# Designing a minibinder against a Rhizobium response regulator

Our target is a response regulator, or possibly one domain of it, from an unclassified Rhizobium.

Target sequence: MKLRVLIADESEAVRKIAADILGQMGYDCGQCATTLEALARSDAQMPDALIVDSAMTGALDLIRAVRSMRDGRRPLILYSLVKADLRCLMAGKTAGASDFLLKPFDRKVLAAAFSAIPSMEAVA

Starting binder, 63 residues: SAFDYSEEALRAVPKIDFEPMGLKTVEEVKEVLRENKVPLKSEEELEEMARQILEFLEEQRAQ

Here is the predicted structure of the unmutated complex.
Amino acid sequence: MKLRVLIADESEAVRKIAADILGQMGYDCGQCATTLEALARSDAQMPDALIVDSAMTGALDLIRAVRSMRDGRRPLILYSLVKADLRCLMAGKTAGASDFLLKPFDRKVLAAAFSAIPSMEAVA
Amino acid sequence: SAFDYSEEALRAVPKIDFEPMGLKTVEEVKEVLRENKVPLKSEEELEEMARQILEFLEEQRAQ
Repeated sequence: MKLRVLIADESEAVRKIAADILGQMGYDCGQCATTLEALARSDAQMPDALIVDSAMTGALDLIRAVRSMRDGRRPLILYSLVKADLRCLMAGKTAGASDFLLKPFDRKVLAAAFSAIPSMEAVA
Repeated sequence: SAFDYSEEALRAVPKIDFEPMGLKTVEEVKEVLRENKVPLKSEEELEEMARQILEFLEEQRAQ
């Protein structure tokens, strides 16, 4: 079974780029335009990874809410930023993000960020 | 911030769990950054990052 990734970003173009690259890397990607959609899908079936765009309304609340779910400690949660800003990084970490992800996305950036995802158990 | 921290430094910071440490001074935060080998270019950069982290931690406590 492929590992599942939810991509939460208001930009359709950004979601498509990330999904295309991650799909080529072997991930099963879902796309969410809003934090409410991402929350509902995580509650229904917890992903293995979640990318949360920091500019979305309620981005930090989404991270906190997912981490508060029963299986909420399992996913790799990546807090996506256009510019690395220490306060944003600290806020994302405090909310429960695993790491941050700098835009623009390319294969090198995504491969590095996803190196922490547990792939061995999912493959088995 | 007046400094553009390296990506390496910014990736090191989220790995540190500052909140349970009870840090109250800039020097205490600087010591944590040194112990965790956060790659910073100068003492001035180290002090500025530590000040920003302490300010963030103080804001969290005020909530």

The binder sits against a target helix and its neighbouring strand. From the binder's helix 1, Leu10 and Val13 rest on target Leu86, Arg11 pairs with Asp99, and Pro14 hydrogen-bonds through its backbone to Lys93. Binder Phe18, in a loop, and Ile53, in helix 3, meet target Met90. Further along helix 3, Phe56 lies across the target helix and Glu59 pairs with Arg87.

However plausible they seem, all structures and binding effects here are computed, not measured. Each mutation is made in the template, the best design so far, and judged against it.

## The binder's loops and helix 3

Problem: What is the predicted effect of Glu19 to Asp on binding?

Solution: Decline, and a large one. Binder Glu19, in a loop, has no steady target contact, yet the mutant cannot be placed with confidence. Contacts do not explain this; perhaps the shorter side chain unsettles the loop.

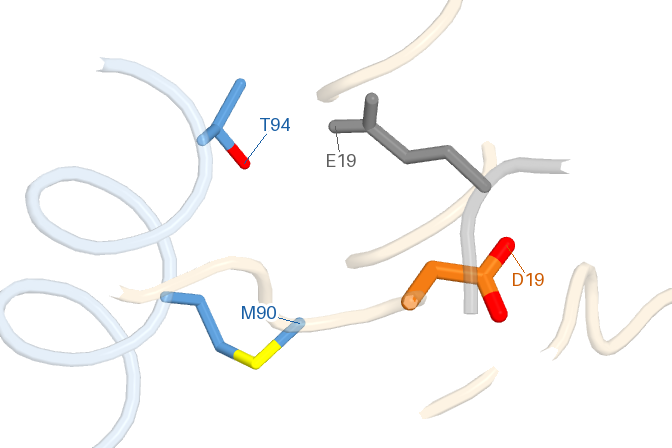
Glu19 to Asp, overlaid on the template's pose near Met90 and Thr94, with the old side chain gray, the new one orange and target residues blue. Throughout, dashed lines are the polar contacts of just the one model drawn; only those that persist from model to model count as bonds in the text.

Problem: Is the Glu59 to Lys mutant predicted to bind more strongly than the template, or more weakly?

Solution: More weakly. The salt bridge to target Arg87 gives way to neighbouring positive charges, which probably repel.

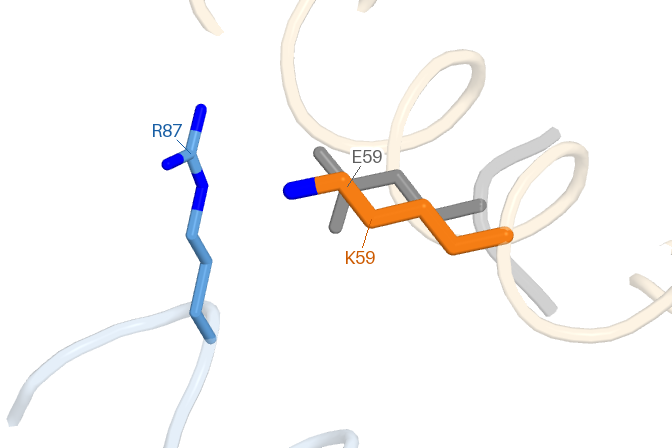
Glu59 to Lys, beside target Arg87.

Problem: Where does Asp4 to Phe stand against the template in predicted binding?

Solution: Level with it. Asp4, in the binder's opening loop, only grazes target Lys83, and the ring finds no lasting partner.

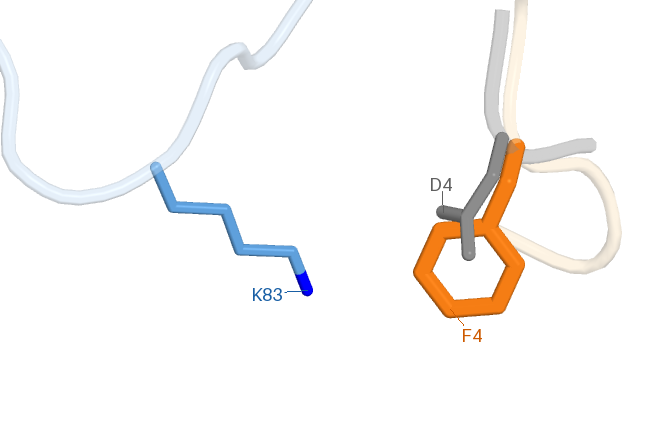
Asp4 to Phe, with target Lys83.

Problem: Is Tyr5 to Leu predicted to help binding, or is it a liability?

Solution: A liability. Both side chains merely brush target Leu86 from the same loop, so contacts leave the loss unexplained. Tyrosine may support the binder's own structure.

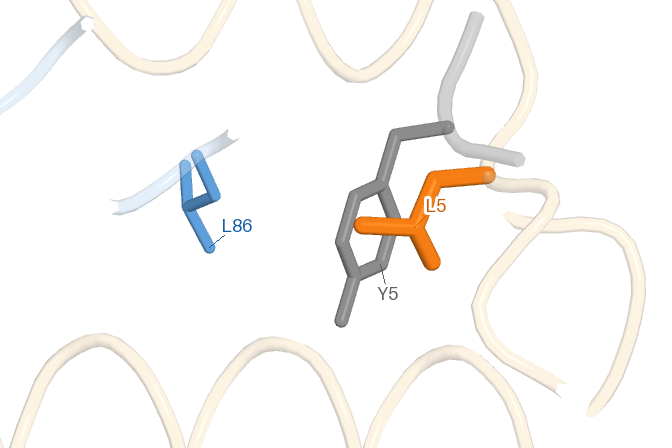
Tyr5 to Leu, near target Leu86.

Problem: What verdict describes the predicted binding consequence of Gln52 to Ala?

Solution: None. Gln52, in helix 3, rests against target Leu86, while alanine hardly reaches it. That contact apparently contributes little.

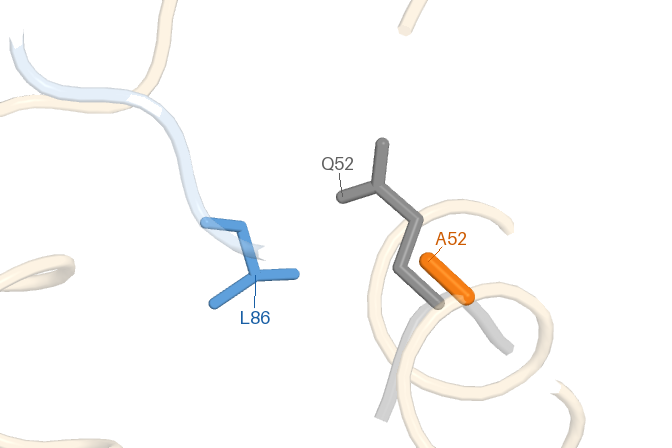
Gln52 to Ala, with target Leu86.

Problem: Should we expect a stronger or a weaker binder from Phe18 to Glu?

Solution: A far weaker one is predicted. The ring covers target Met90, whereas the mutant has no reliable docked position. A carboxylate suits that greasy side chain poorly, and losing the ring may also disturb the binder's loop.

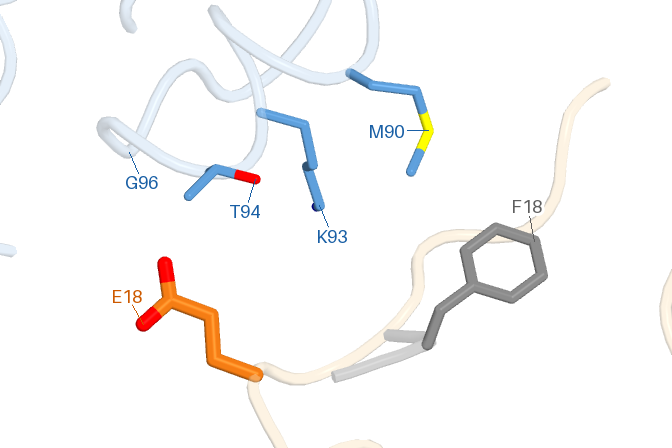
Phe18 to Glu, overlaid on the template's pose, with target Met90, Lys93, Thr94 and Gly96.

Problem: Where do the predictions place Asp4 to Gln relative to the template?

Solution: Level with it. The faint contact with target Lys83 disappears, and binder Val13 picks up Met90 to no evident benefit. Position 4 seems to tolerate quite different chemistries.

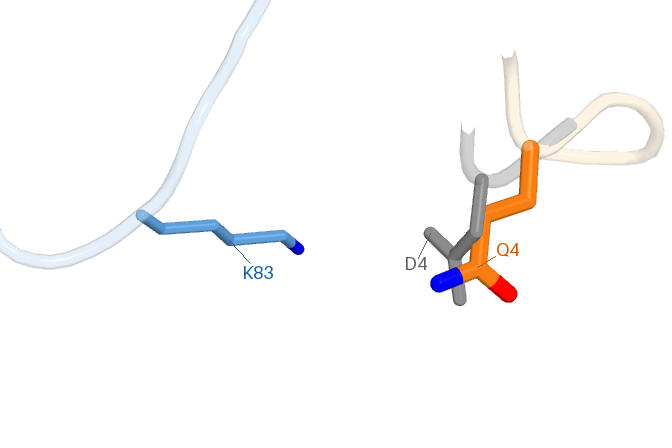
Asp4 to Gln, with target Lys83.

Problem: Does Ile53 to Leu improve predicted binding, or harm it?

Solution: It improves it. Isoleucine rests on target Met90; leucine reaches Leu86 as well. Branching farther from the backbone probably fits this hydrophobic patch better, and leucine also favors helices. Leu53 joins the template.

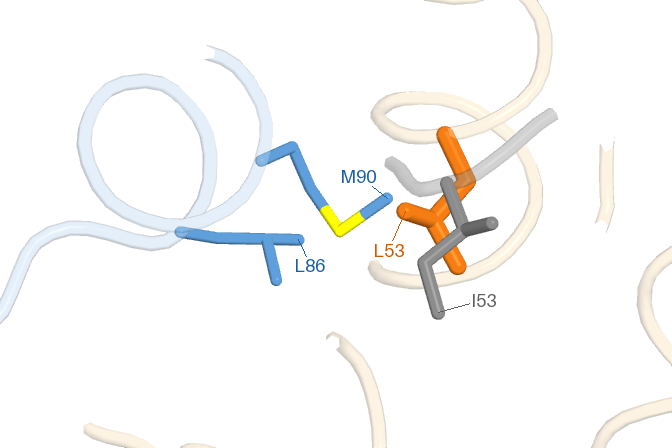
Ile53 to Leu, against target Leu86 and Met90.

Problem: What does Met21 to Gln do to predicted binding?

Solution: Decline. Neither residue makes steady contact with the target from this loop position. The cause may be internal, such as lost hydrophobic packing within the binder.

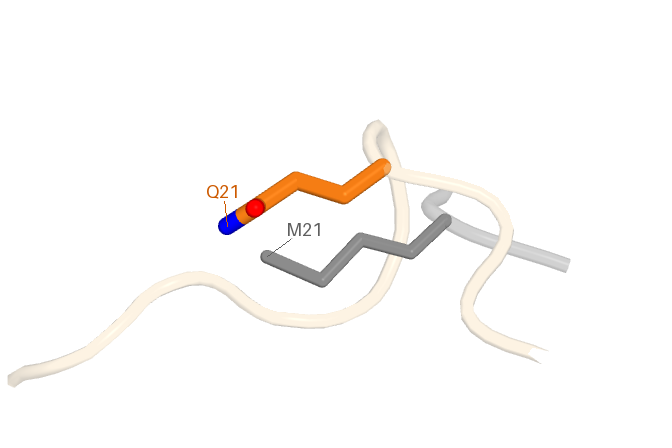
Met21 to Gln, with no target residue close enough to draw.

## Helices 1 and 3 along the target's helix and strand

Problem: Which describes Pro14 to Phe in the predictions, a stronger binder or a weaker one?

Solution: A stronger one. In this template, proline lies against target Met90 and Lys93. Phenylalanine leaves Met90 and settles between helix and strand, against Leu89, Lys93, Ala97, Ser98, Asp99 and Phe100, keeping the backbone hydrogen bond to Lys93.

Elsewhere, binder Glu7 gains target Leu102 and binder Leu10 gains Phe100, while Val13 loses Leu86. The broader packing plausibly explains the gain, and Phe14 is carried forward alongside Leu53.

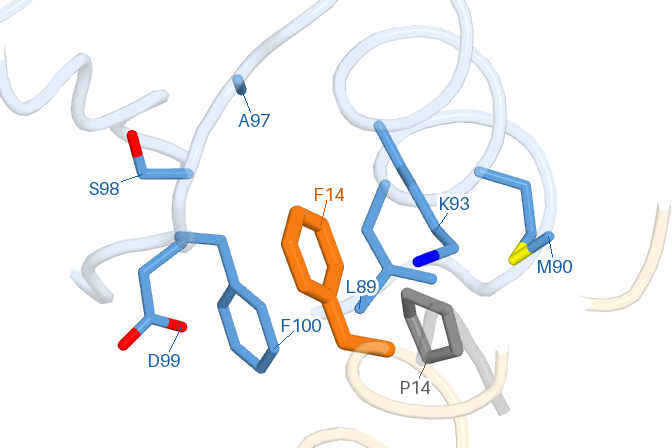
Pro14 to Phe, among target Leu89, Met90, Lys93 and Ala97 through Phe100.

Problem: Is Met49 to Pro ahead of the template in predicted binding, or behind?

Solution: Behind. Either residue only skims target Leu86, but proline lacks the amide hydrogen a helix needs and may distort helix 3. Binder Val13 regains Leu86, while Leu10 loses it, Phe14 loses Ala97, and Ile16 loses a backbone hydrogen bond to Lys93.

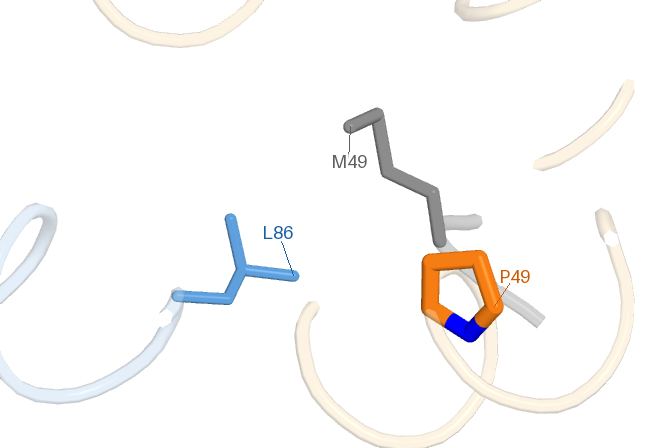
Met49 to Pro, near target Leu86.

Problem: Is Glu59 to Asp expected to be an asset to binding or a liability?

Solution: Neither. The shorter acid still forms the salt bridge with target Arg87, so length seems to matter little.

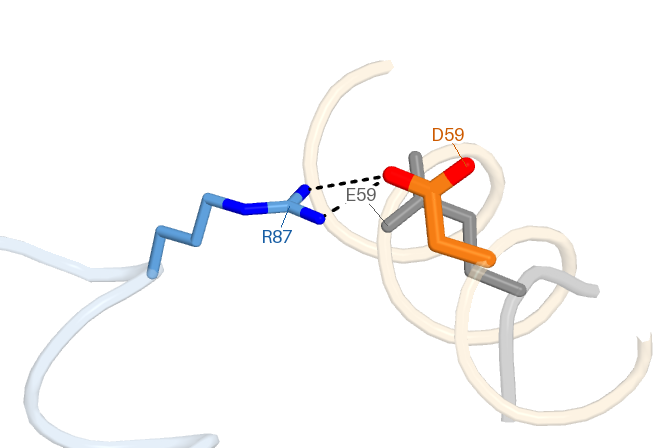
Glu59 to Asp, beside target Arg87.

Problem: What verdict sums up the predicted binding effect of Phe14 to Leu?

Solution: Decline. Leucine keeps target Leu89, Lys93, Phe100 and the backbone hydrogen bond, but loses Ala97, Ser98 and Asp99. Hydrophobicity alone appears insufficient without that reach.

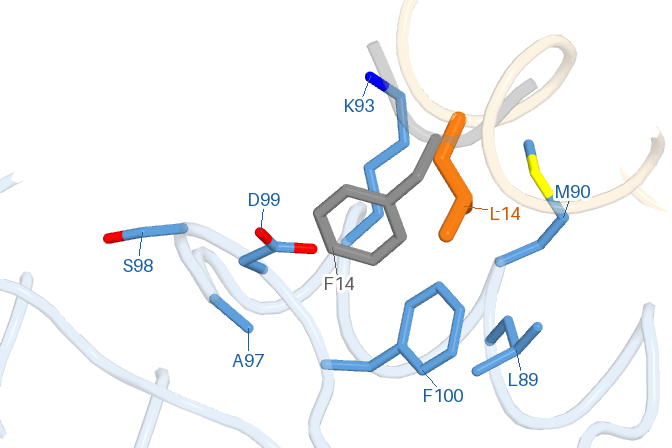
Phe14 to Leu, with target Leu89, Met90, Lys93 and Ala97 through Phe100.

Problem: Is Lys15 to Glu modelled as a stronger or a weaker binder?

Solution: Neither. Both residues in this helix 1 position scarcely meet target Lys93, so reversing the charge creates no salt bridge. Binder Ile16 loses its backbone hydrogen bond to Lys93 at no apparent cost. The template keeps Lys15.

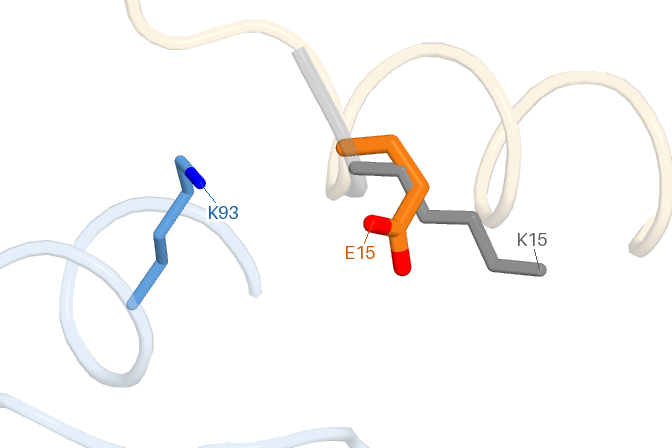
Lys15 to Glu, near target Lys93.

Problem: Where does Phe56 to Trp fall against the template in computed binding?

Solution: Level with it. Both rings cover target Arg87, Met90, Ala91 and Thr94. Tryptophan adds a hydrogen bond to Thr94, which may only repay the cost of displacing water. Phe56 stays.

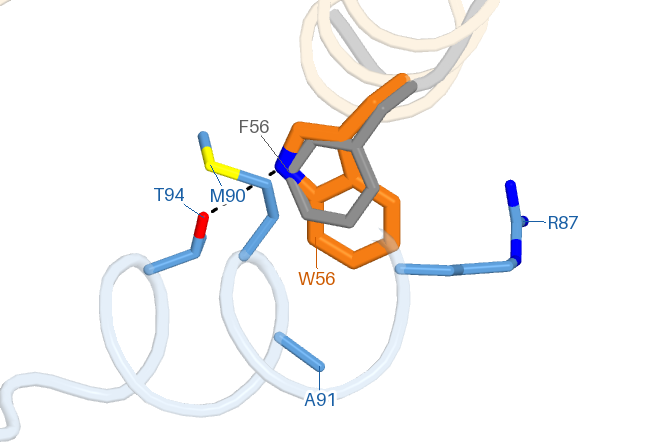
Phe56 to Trp, over target Arg87, Met90, Ala91 and Thr94.

Problem: Does Phe14 to Gln help predicted binding, or hurt it?

Solution: Neither. Glutamine gives up target Ala97 and Phe100 but keeps Leu89, Lys93, Asp99 and the backbone bond to Lys93. It also hydrogen-bonds to the backbone of Ser98, while binder Phe18 gains Lys93. These additions may offset the lost ring; leucine's side chain cannot make such a bond. Phe14 stays.

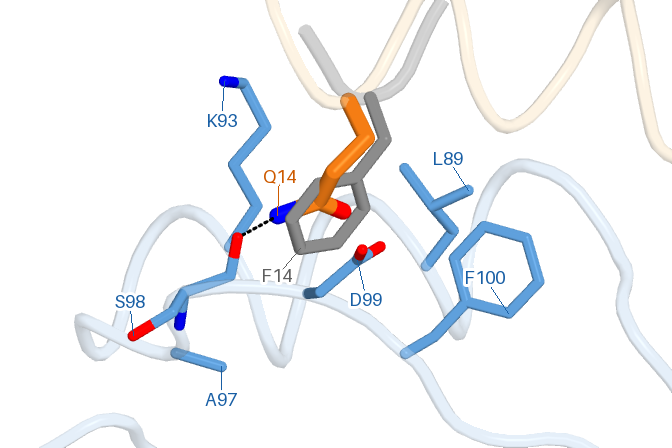
Phe14 to Gln, among target Leu89, Lys93 and Ala97 through Phe100.

Problem: What is the computed binding consequence of Phe56 to Lys?

Solution: Decline. Lysine holds only target Met90, losing Arg87, Ala91 and Thr94, and a new hydrogen bond from binder Gln60 to Thr94 does not make up for it. A flexible, charged chain probably covers this surface less well than a ring.

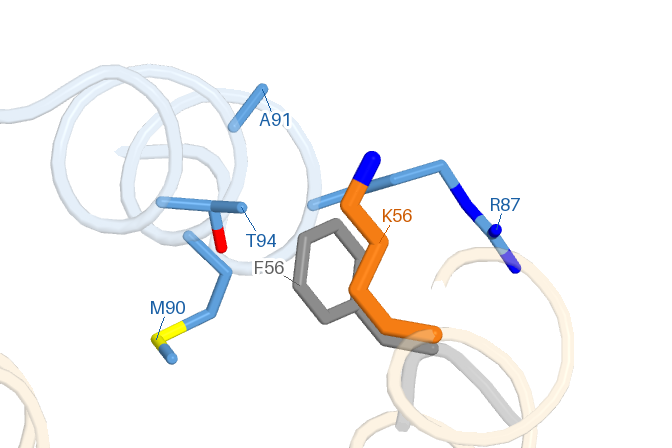
Phe56 to Lys, with target Arg87, Met90, Ala91 and Thr94.

Problem: Is Glu59 to Tyr predicted to bind more tightly than the template, or less?

Solution: About the same. Tyrosine gives up the salt bridge and only brushes target Arg87. This suggests that lysine's penalty here comes from its positive charge more than from the missing bridge.

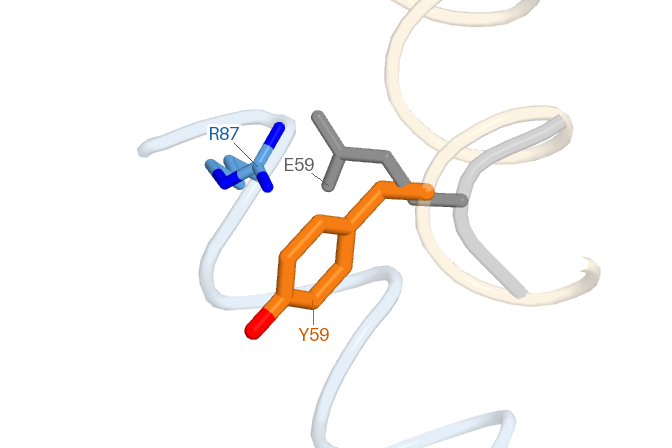
Glu59 to Tyr, beside target Arg87.

## The whole interface

The best design carries Ile53 to Leu and Pro14 to Phe. It is predicted to bind far better than the starting design, with a confidently modelled interface.

Final binder: SAFDYSEEALRAVFKIDFEPMGLKTVEEVKEVLRENKVPLKSEEELEEMARQLLEFLEEQRAQ

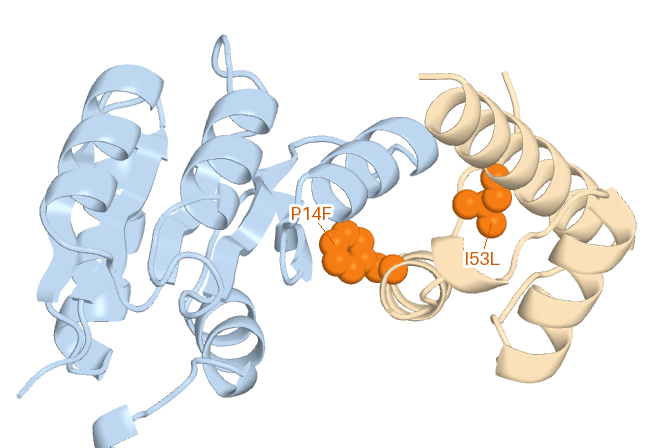
The final complex, with the target pale blue, the binder pale orange and the changed side chains as orange spheres.

What does this target want? The predictions favor hydrophobic cover for its Leu86 and Met90, with leucine at binder position 53 and phenylalanine kept at 18. Position 56 does well with an aromatic ring, Phe or Trp. Position 14 favors a side chain that reaches target Ser98 and Asp99, either phenylalanine by packing or glutamine with a hydrogen bond. Binder Leu10 and Arg11 also engage the strand, though neither is tested by mutation.

Binder positions 4, 15 and 52 tolerate the changes tried, and 59 accepts an acid or tyrosine. The predictions disfavor lysine at 56 or 59, glutamate at 18, leucine at 14 and proline at 49. They also favor keeping Tyr5, Glu19 and Met21, whose replacements fare worse even though these residues make little or no target contact when mutated.